Q: The target is a DUF4258 domain-containing protein: MELRFYLDSATGQPHIRNHGVDEEEVEDVLTNPGEDRPGRDGSRVAIGRTASGRYLKVVYVRDPKQDSVFVITAYELRGKPLLAYRRRQRRKHR

The starting binder is a nanobody, numbered sequentially along its chain: EVQLVESGGGLVQPGGSLRLSCAASGFIVYVPPMYWVRQAPGKGLEWVSEIYGPGGNTKYADSVEGRFTISRDNAKNTLYLQMNSLRPEDTAVYYCAKYVLTDPDGGDYYVSRGQGTLVTVSS

The predicted pose of the binder on its target:
């Protein structure tokens, strides 16, 4: 899976770094998401767990020909959004 | 500031051709995916075509594949849509578009587009 990232105009680096998220963590989630659903305006939203145990929400667009994605943004889920996600996962797997 | 300005629309007969341009400023046109979308009278927005990646990979809606070609000129920071074998159902306002982050801390985003350029296909 080829990943391309929205770049921060000031730094030239992936915008996700501003949220303390690196590219490998996004790849972890997109490779095996716990949830993947349509987002706004043709985007998609994935939620899943990284190898280190963090939970991320990843907003992305799937590129034509399926093996490439453009990552718009990603950030760690904590608190109520994380608890809601975990509740959804328990219901689906029981 | 991201700005997109479409041009090149007009009146053409069925079977004719037209080339649309999208002048981009405030960003580098080949970094994000770029889109052409259109809106026919009384209808919602319809995705038409996409170009993505430095190599210029393309995708088309089934309704235009084989007739339309998306391209870009990176030196001019400009996106194009070549439209051939035009049909009356291609009549629409055409827009180029991209995703824009609106909240760098919160991850909010929207689709930015220009004012559009009208293409009318009529005998």
């Amino acid at each position: 899976m080829e990943l391309r990232f929205y770049l921060d105009s000031a730094t030239g680096q992936p915008h996700i770094r501003n949220h303390g998220v690196d590219e490998e963590e996004v790849e972890d989630v997109l490779t095996n998401p716990g949830e993947d659903r349509p987002g706004r305006d043709g985007s998609r939203v994935a939620i899943g767990r990284t190898a280190s145990g963090r939970y991320l929400k990843v907003v992305y667009v799937r590129d034509p020909k399926q093996d490439s994605v453009f990552v718009i943004t990603a950030y760690e889920l904590r608190g109520k959004p994380l608890l809601a996600y975990r509740r959804r996962q328990r219901r689906k797997h029981r | 500031e991201v700005q997109l300005v479409e041009s090149g629309g007009g009146l053409v007969q069925p079977g004719g051709s037209l080339r649309l341009s999208c002048a981009a400023s405030g960003f580098i046109v080949y970094v994000p995916p770029m889109y052409w979308v259109r809106q026919a009278p009384g209808k919602g927005l319809e995705w038409v075509s996409e170009i993505y990646g430095p190599g210029g990979n393309t995708k088309y809606a089934d309704s235009v594949e084989g007739r339309f070609t998306i391209s870009r000129d990176n030196a001019k920071n400009t996106l194009y849509l070549q439209m051939n074998s035009l049909r009356p159902e291609d009549t629409a306002v055409y827009y180029c578009a991209k995703y824009v982050l609106t909240d760098p801390d919160g991850g909010d985003y929207y689709v930015s587009r220009g004012q559009g350029t009208l293409v009318t296909v009529s005998s």

A: All structures and binding outcomes here are computed, not measured.

Q: Would mutating tyrosine 109 to lysine in the binder's CDR3 be worthwhile?

A: No, predicted binding declines. Tyr109 hydrogen-bonds to the target's Arg40 and Ser43 and lies against Val59 and Ile72. The mutant cannot be placed reliably, but lysine probably suits neither that nonpolar patch nor the positive Arg40.

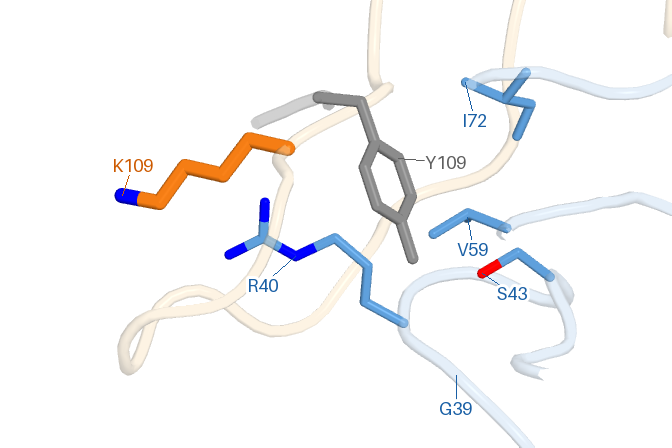
Tyrosine 109 to lysine near target Arg40, Ser43 and Ile72, overlaid on the template's pose, with the old side chain gray, the new orange and target residues blue. These views use one predicted model apiece and draw its polar contacts as dashes; the discussion ignores those that don't recur across predictions.

Q: Does tyrosine 35 to isoleucine in CDR1 improve, impair or maintain binding?

A: It likely impairs it. Tyr35 only grazes the target's Val61, and the mutant's position is uncertain, so contacts don't explain the loss.

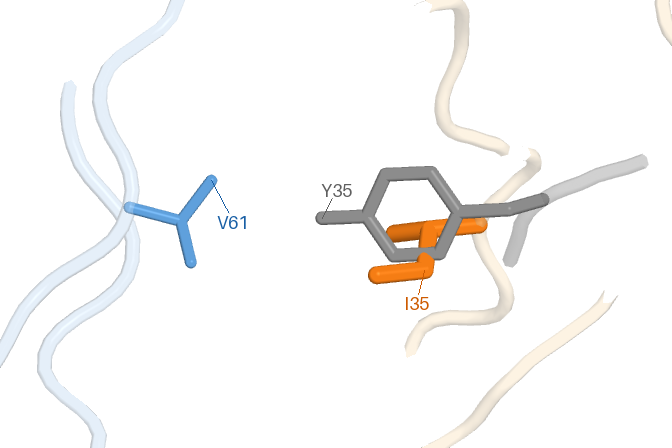
Tyrosine 35 to isoleucine beside target Val61.

Q: Does pairing proline 33 to lysine in CDR1 with tyrosine 52 to aspartate in CDR2 weaken the interaction?

A: Yes, it is predicted to. Pro33 rests on the target's Phe70, and Tyr52 on its Arg4. No dependable pose emerges; either new charge might disrupt that packing.

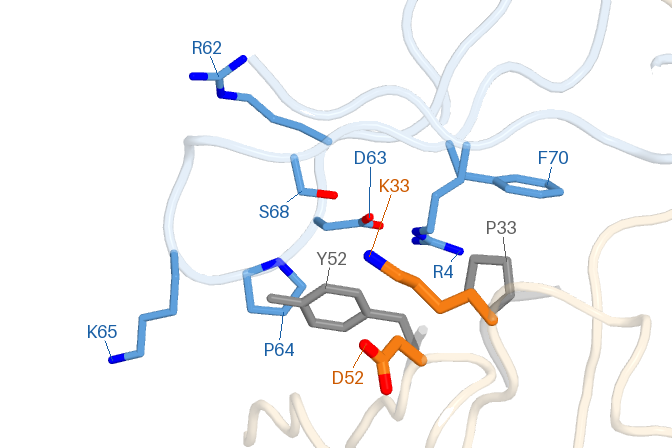
Proline 33 to lysine and tyrosine 52 to aspartate, overlaid near target Arg4 and Phe70.

Q: What would you expect from proline 33 to leucine?

A: Probably little change, so the template stays. Leucine also meets the target's Phe70, suggesting that another nonpolar residue can serve. The binder's Tyr30 and Pro32 gain contacts, while its Tyr99 and Pro104 lose hydrogen bonds.

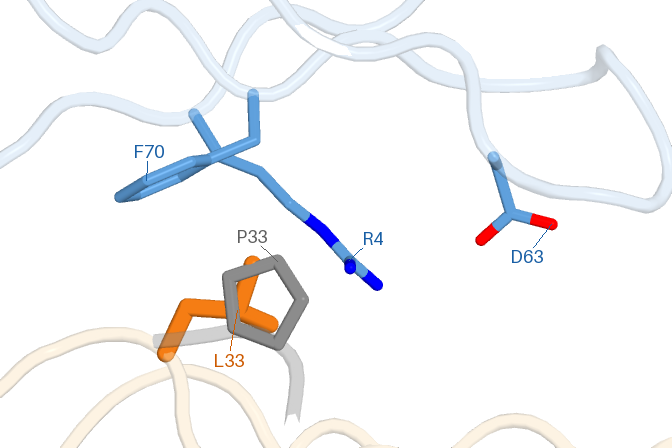
Proline 33 to leucine beside target Phe70.

Q: Would tyrosine 99 to histidine in CDR3 be worth keeping?

A: No, modelled binding falls. Tyr99 hydrogen-bonds to the target's Asp41 backbone and presses against its Val61 and Ile72. The mutant has no trustworthy pose, but a smaller, more polar ring may cover those hydrophobic residues poorly.

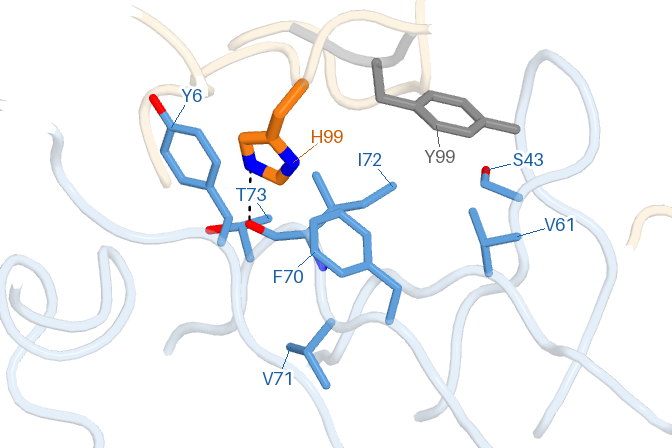
Tyrosine 99 to histidine near target Val61 and Ile72.

Q: What is your estimate for glycine 107 to alanine with tyrosine 110 to tryptophan, both in CDR3?

A: They likely impair binding. Gly107 merely brushes the target's His19, Thr73 and Tyr75, and Tyr110 its Asp41. With such light contacts and an unresolved mutant pose, the cause is unclear.

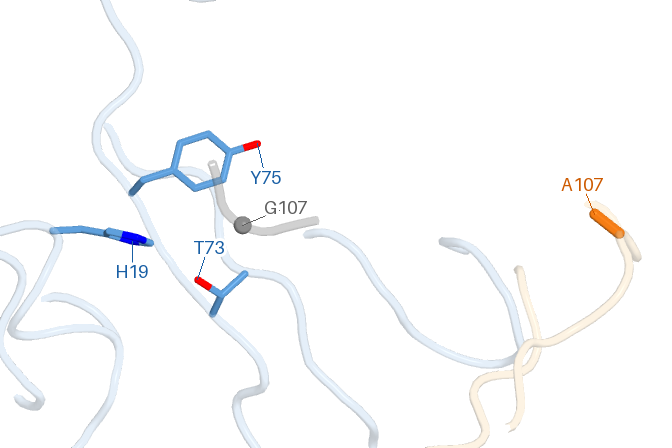
Glycine 107 to alanine, overlaid near target His19, Thr73 and Tyr75.

Q: Does proline 33 to glutamine, with glutamate 50 to valine in CDR2, weaken the interaction?

A: Yes, in the prediction. Valine removes a negative charge near the target's Asp63, which might help, but polar glutamine replaces proline against its Phe70. The mutant's placement is doubtful, and neither mutation can be blamed alone.

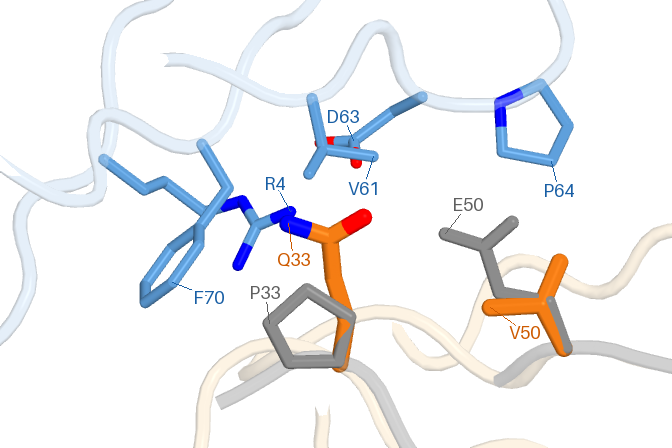
Proline 33 to glutamine and glutamate 50 to valine, overlaid near target Asp63 and Phe70.

Q: What should valine 111 to leucine in CDR3 do to binding, if anything?

A: Probably strengthen it greatly, and this mutant becomes the template. Leucine keeps valine's packing against the target's Asp41 and adds a hydrogen bond to it from its own backbone. Branching farther from the main chain may let that backbone settle into place.

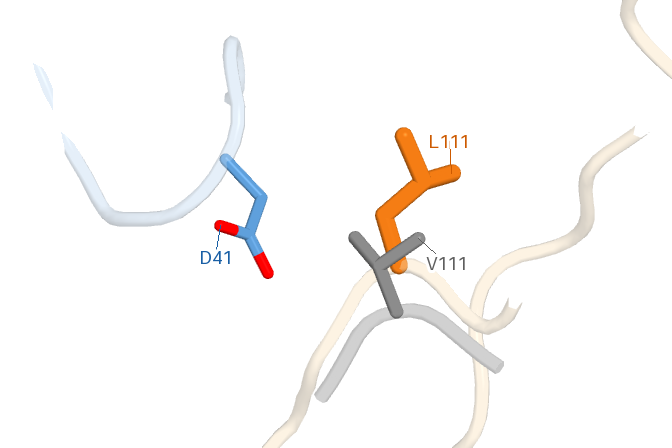
Valine 111 to leucine beside target Asp41.

Q: Would tyrosine 110 to valine plus leucine 111 to aspartate be worth adopting?

A: No, predicted binding drops sharply. Tyr110 only skims the target's Arg40 and Asp41, whereas Leu111 packs and hydrogen-bonds with Asp41. No reliable pose results. Repulsion between the aspartates is plausible, though the valine may contribute.

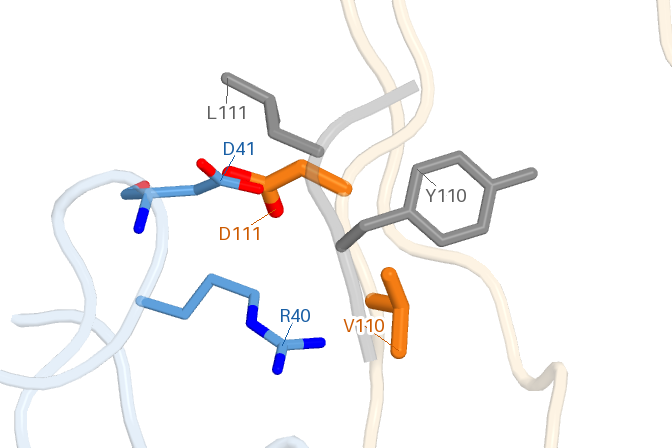
Tyrosine 110 to valine and leucine 111 to aspartate, overlaid near target Arg40 and Asp41.

Q: Do tyrosine 99 to tryptophan and glycine 107 to threonine together improve, impair or maintain binding?

A: They likely improve it, and both join the template. Trp99 gives up the hydrogen bond to the target's Asp41 but spreads across Asp41, Ser43 and Phe70 as well as Val61 and Ile72. Thr107 sits against the target's Tyr75, which glycine hardly reaches.

The binder's Asp105 and Gly106 gain backbone hydrogen bonds, while its Pro104 loses one and Trp47 leaves the target's Pro64. Broader packing may explain the gain, but neither mutation is tested alone.

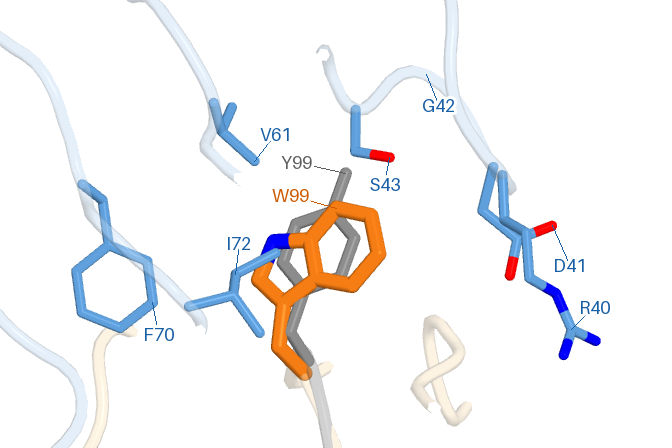
Tyrosine 99 to tryptophan among target Asp41, Ser43, Val61, Phe70 and Ile72.

Q: Does valine 29 to aspartate in CDR1 weaken the interaction?

A: Yes, the computed loss is large. Val29 has no stable target contact, and aspartate scarcely reaches the target's Ser9. The binder's Lys59 loses packing with target Gln66, and its Asp105 a hydrogen bond to target His15. Local contacts explain little; valine may support the loop's shape.

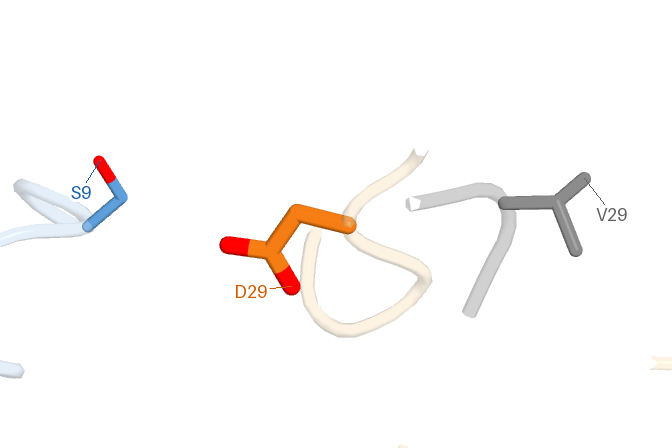
Valine 29 to aspartate near target Ser9, with the template overlaid on the mutant's pose.

Q: What would you expect from aspartate 105 to asparagine in CDR3?

A: Probably no real change, so the template stays. The backbone hydrogen bond to the target's His19 persists, while that to His15 goes. Neither that bond nor the charge seems essential.

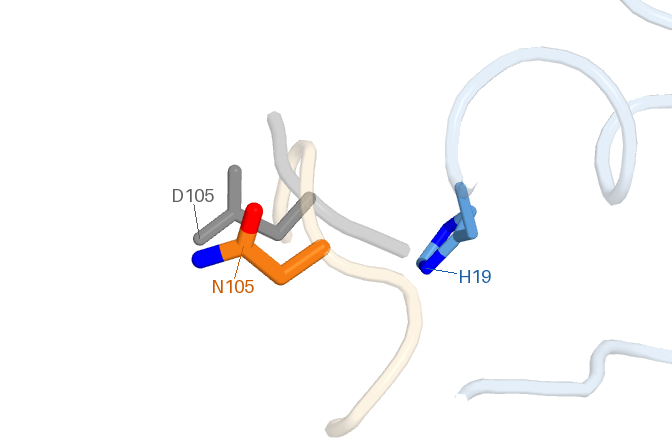
Aspartate 105 to asparagine beside target His19.

Q: Would tyrosine 109 to tryptophan be worth keeping?

A: Not especially; predicted binding barely changes, and tyrosine stays. Tryptophan preserves most contacts and reaches the target's Val45, but loses the side-chain hydrogen bond to its Arg40 backbone and the packing against Ser43. Either large aromatic ring appears to suit this patch.

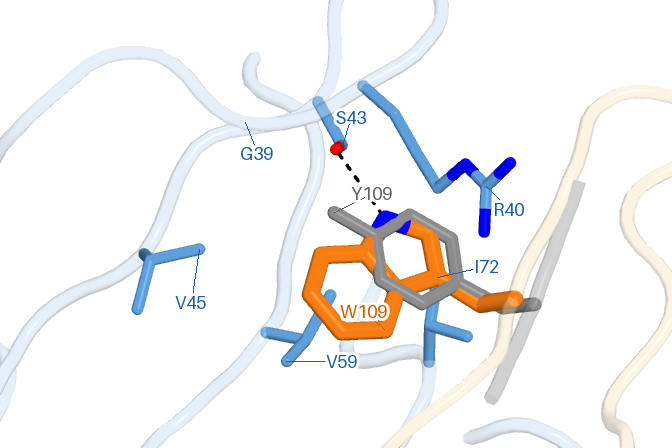
Tyrosine 109 to tryptophan among target Arg40, Ser43, Val45, Val59 and Ile72.

Q: How do you rate valine 100 to tryptophan with aspartate 105 to histidine, both in CDR3?

A: They likely impair binding. Either residue at 100 only brushes the target's Tyr6. His105 keeps the backbone bond to target His19 and loses that to His15, but so does the tolerated asparagine, leaving the decline unexplained.

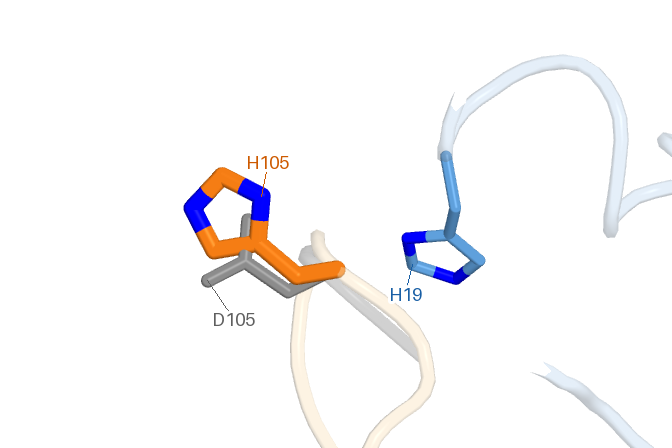
Aspartate 105 to histidine beside target His19.

Q: Does proline 32 to asparagine in CDR1 weaken the interaction?

A: No, the modelled interaction tightens, and this becomes the template. Proline makes no lasting contact, whereas asparagine lies against the target's Tyr6 and hydrogen-bonds to its Leu7 backbone. The amide may anchor CDR1 to this target loop.

The binder's Val31, Trp47 and Lys98 also gain contacts with target Ser9, Pro64 and Tyr6 respectively, although its Lys59 and Asp105 give some up.

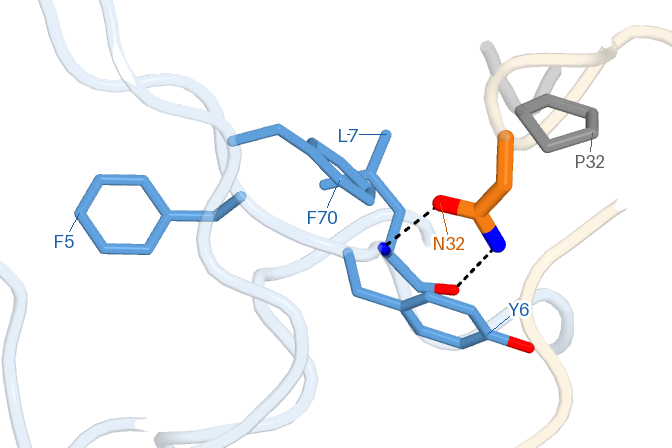
Proline 32 to asparagine beside target Tyr6 and Leu7.

Q: What should asparagine 32 to tryptophan with leucine 111 to histidine do to binding?

A: Probably weaken it severely. The pair replaces the residues holding the target's Tyr6, Leu7 and Asp41, and no convincing pose remains. The rings may fit poorly, but their effects cannot be separated.

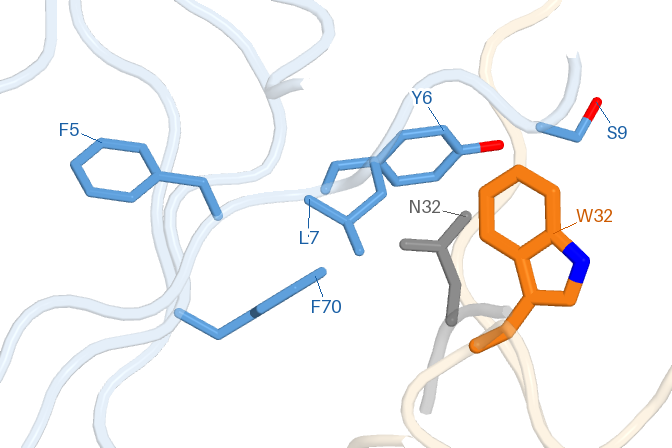
Asparagine 32 to tryptophan near target Tyr6, Leu7 and Ser9.

Q: Would asparagine 32 to glycine alone be worth adopting?

A: No, predicted binding falls steeply. Glycine loses the hold on the target's Tyr6 and Leu7, and the binder's Val31 and Lys98 lose contacts with the same loop. New contacts from its Lys59 apparently don't compensate. This supports a role for the amide, though added flexibility may also hurt.

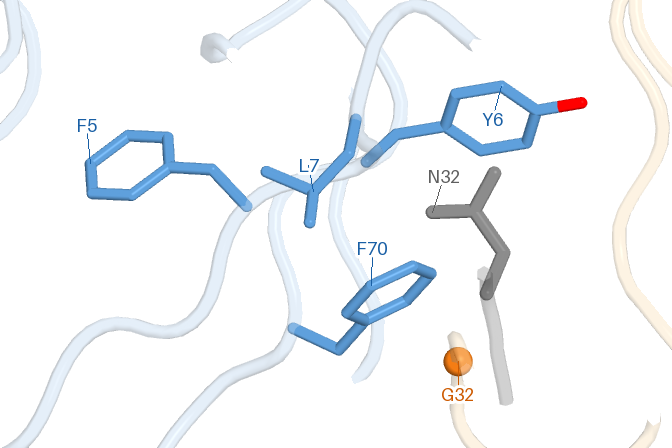
Asparagine 32 to glycine beside target Tyr6 and Leu7.

Q: Which design ranks best overall?

A: The one combining proline 32 to asparagine, tyrosine 99 to tryptophan, glycine 107 to threonine and valine 111 to leucine. It has a confidently modelled interface and is predicted to bind far better than the start: EVQLVESGGGLVQPGGSLRLSCAASGFIVYVNPMYWVRQAPGKGLEWVSEIYGPGGNTKYADSVEGRFTISRDNAKNTLYLQMNSLRPEDTAVYYCAKWVLTDPDGTDYYLSRGQGTLVTVSS

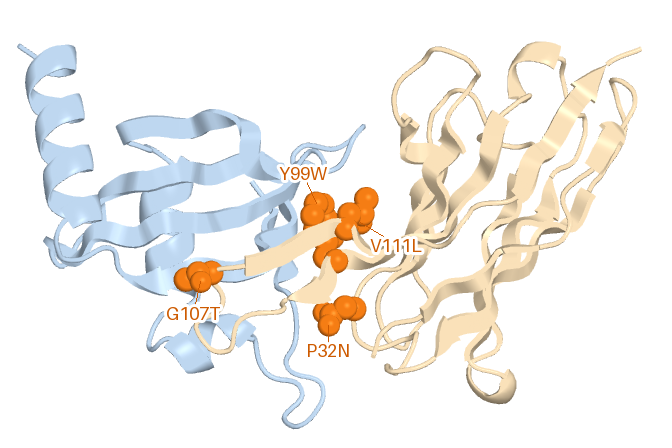
The final complex, with the target pale blue, the binder pale orange and the mutated side chains as orange spheres.

Q: What does this target want from a binder?

A: In CDR3, the predictions favor large aromatics: tryptophan at 99 over the target's Val61, Phe70 and Ile72, and tyrosine or tryptophan at 109 beside its Arg40 and Ser43. They favor leucine at 111 against target Asp41 and, together with Trp99, threonine at 107 against target Tyr75. The binder's Leu101 adds packing and its Asp108 a salt bridge to target Arg40, though neither is varied.

In CDR1, they favor asparagine at 32 for the target's Tyr6 and Leu7, and proline or leucine at 33 for its Phe70. They argue against lysine at 109, histidine at 99, glycine at 32, aspartate at 29 and isoleucine at 35. The last two suggest that even residues with little target contact need care.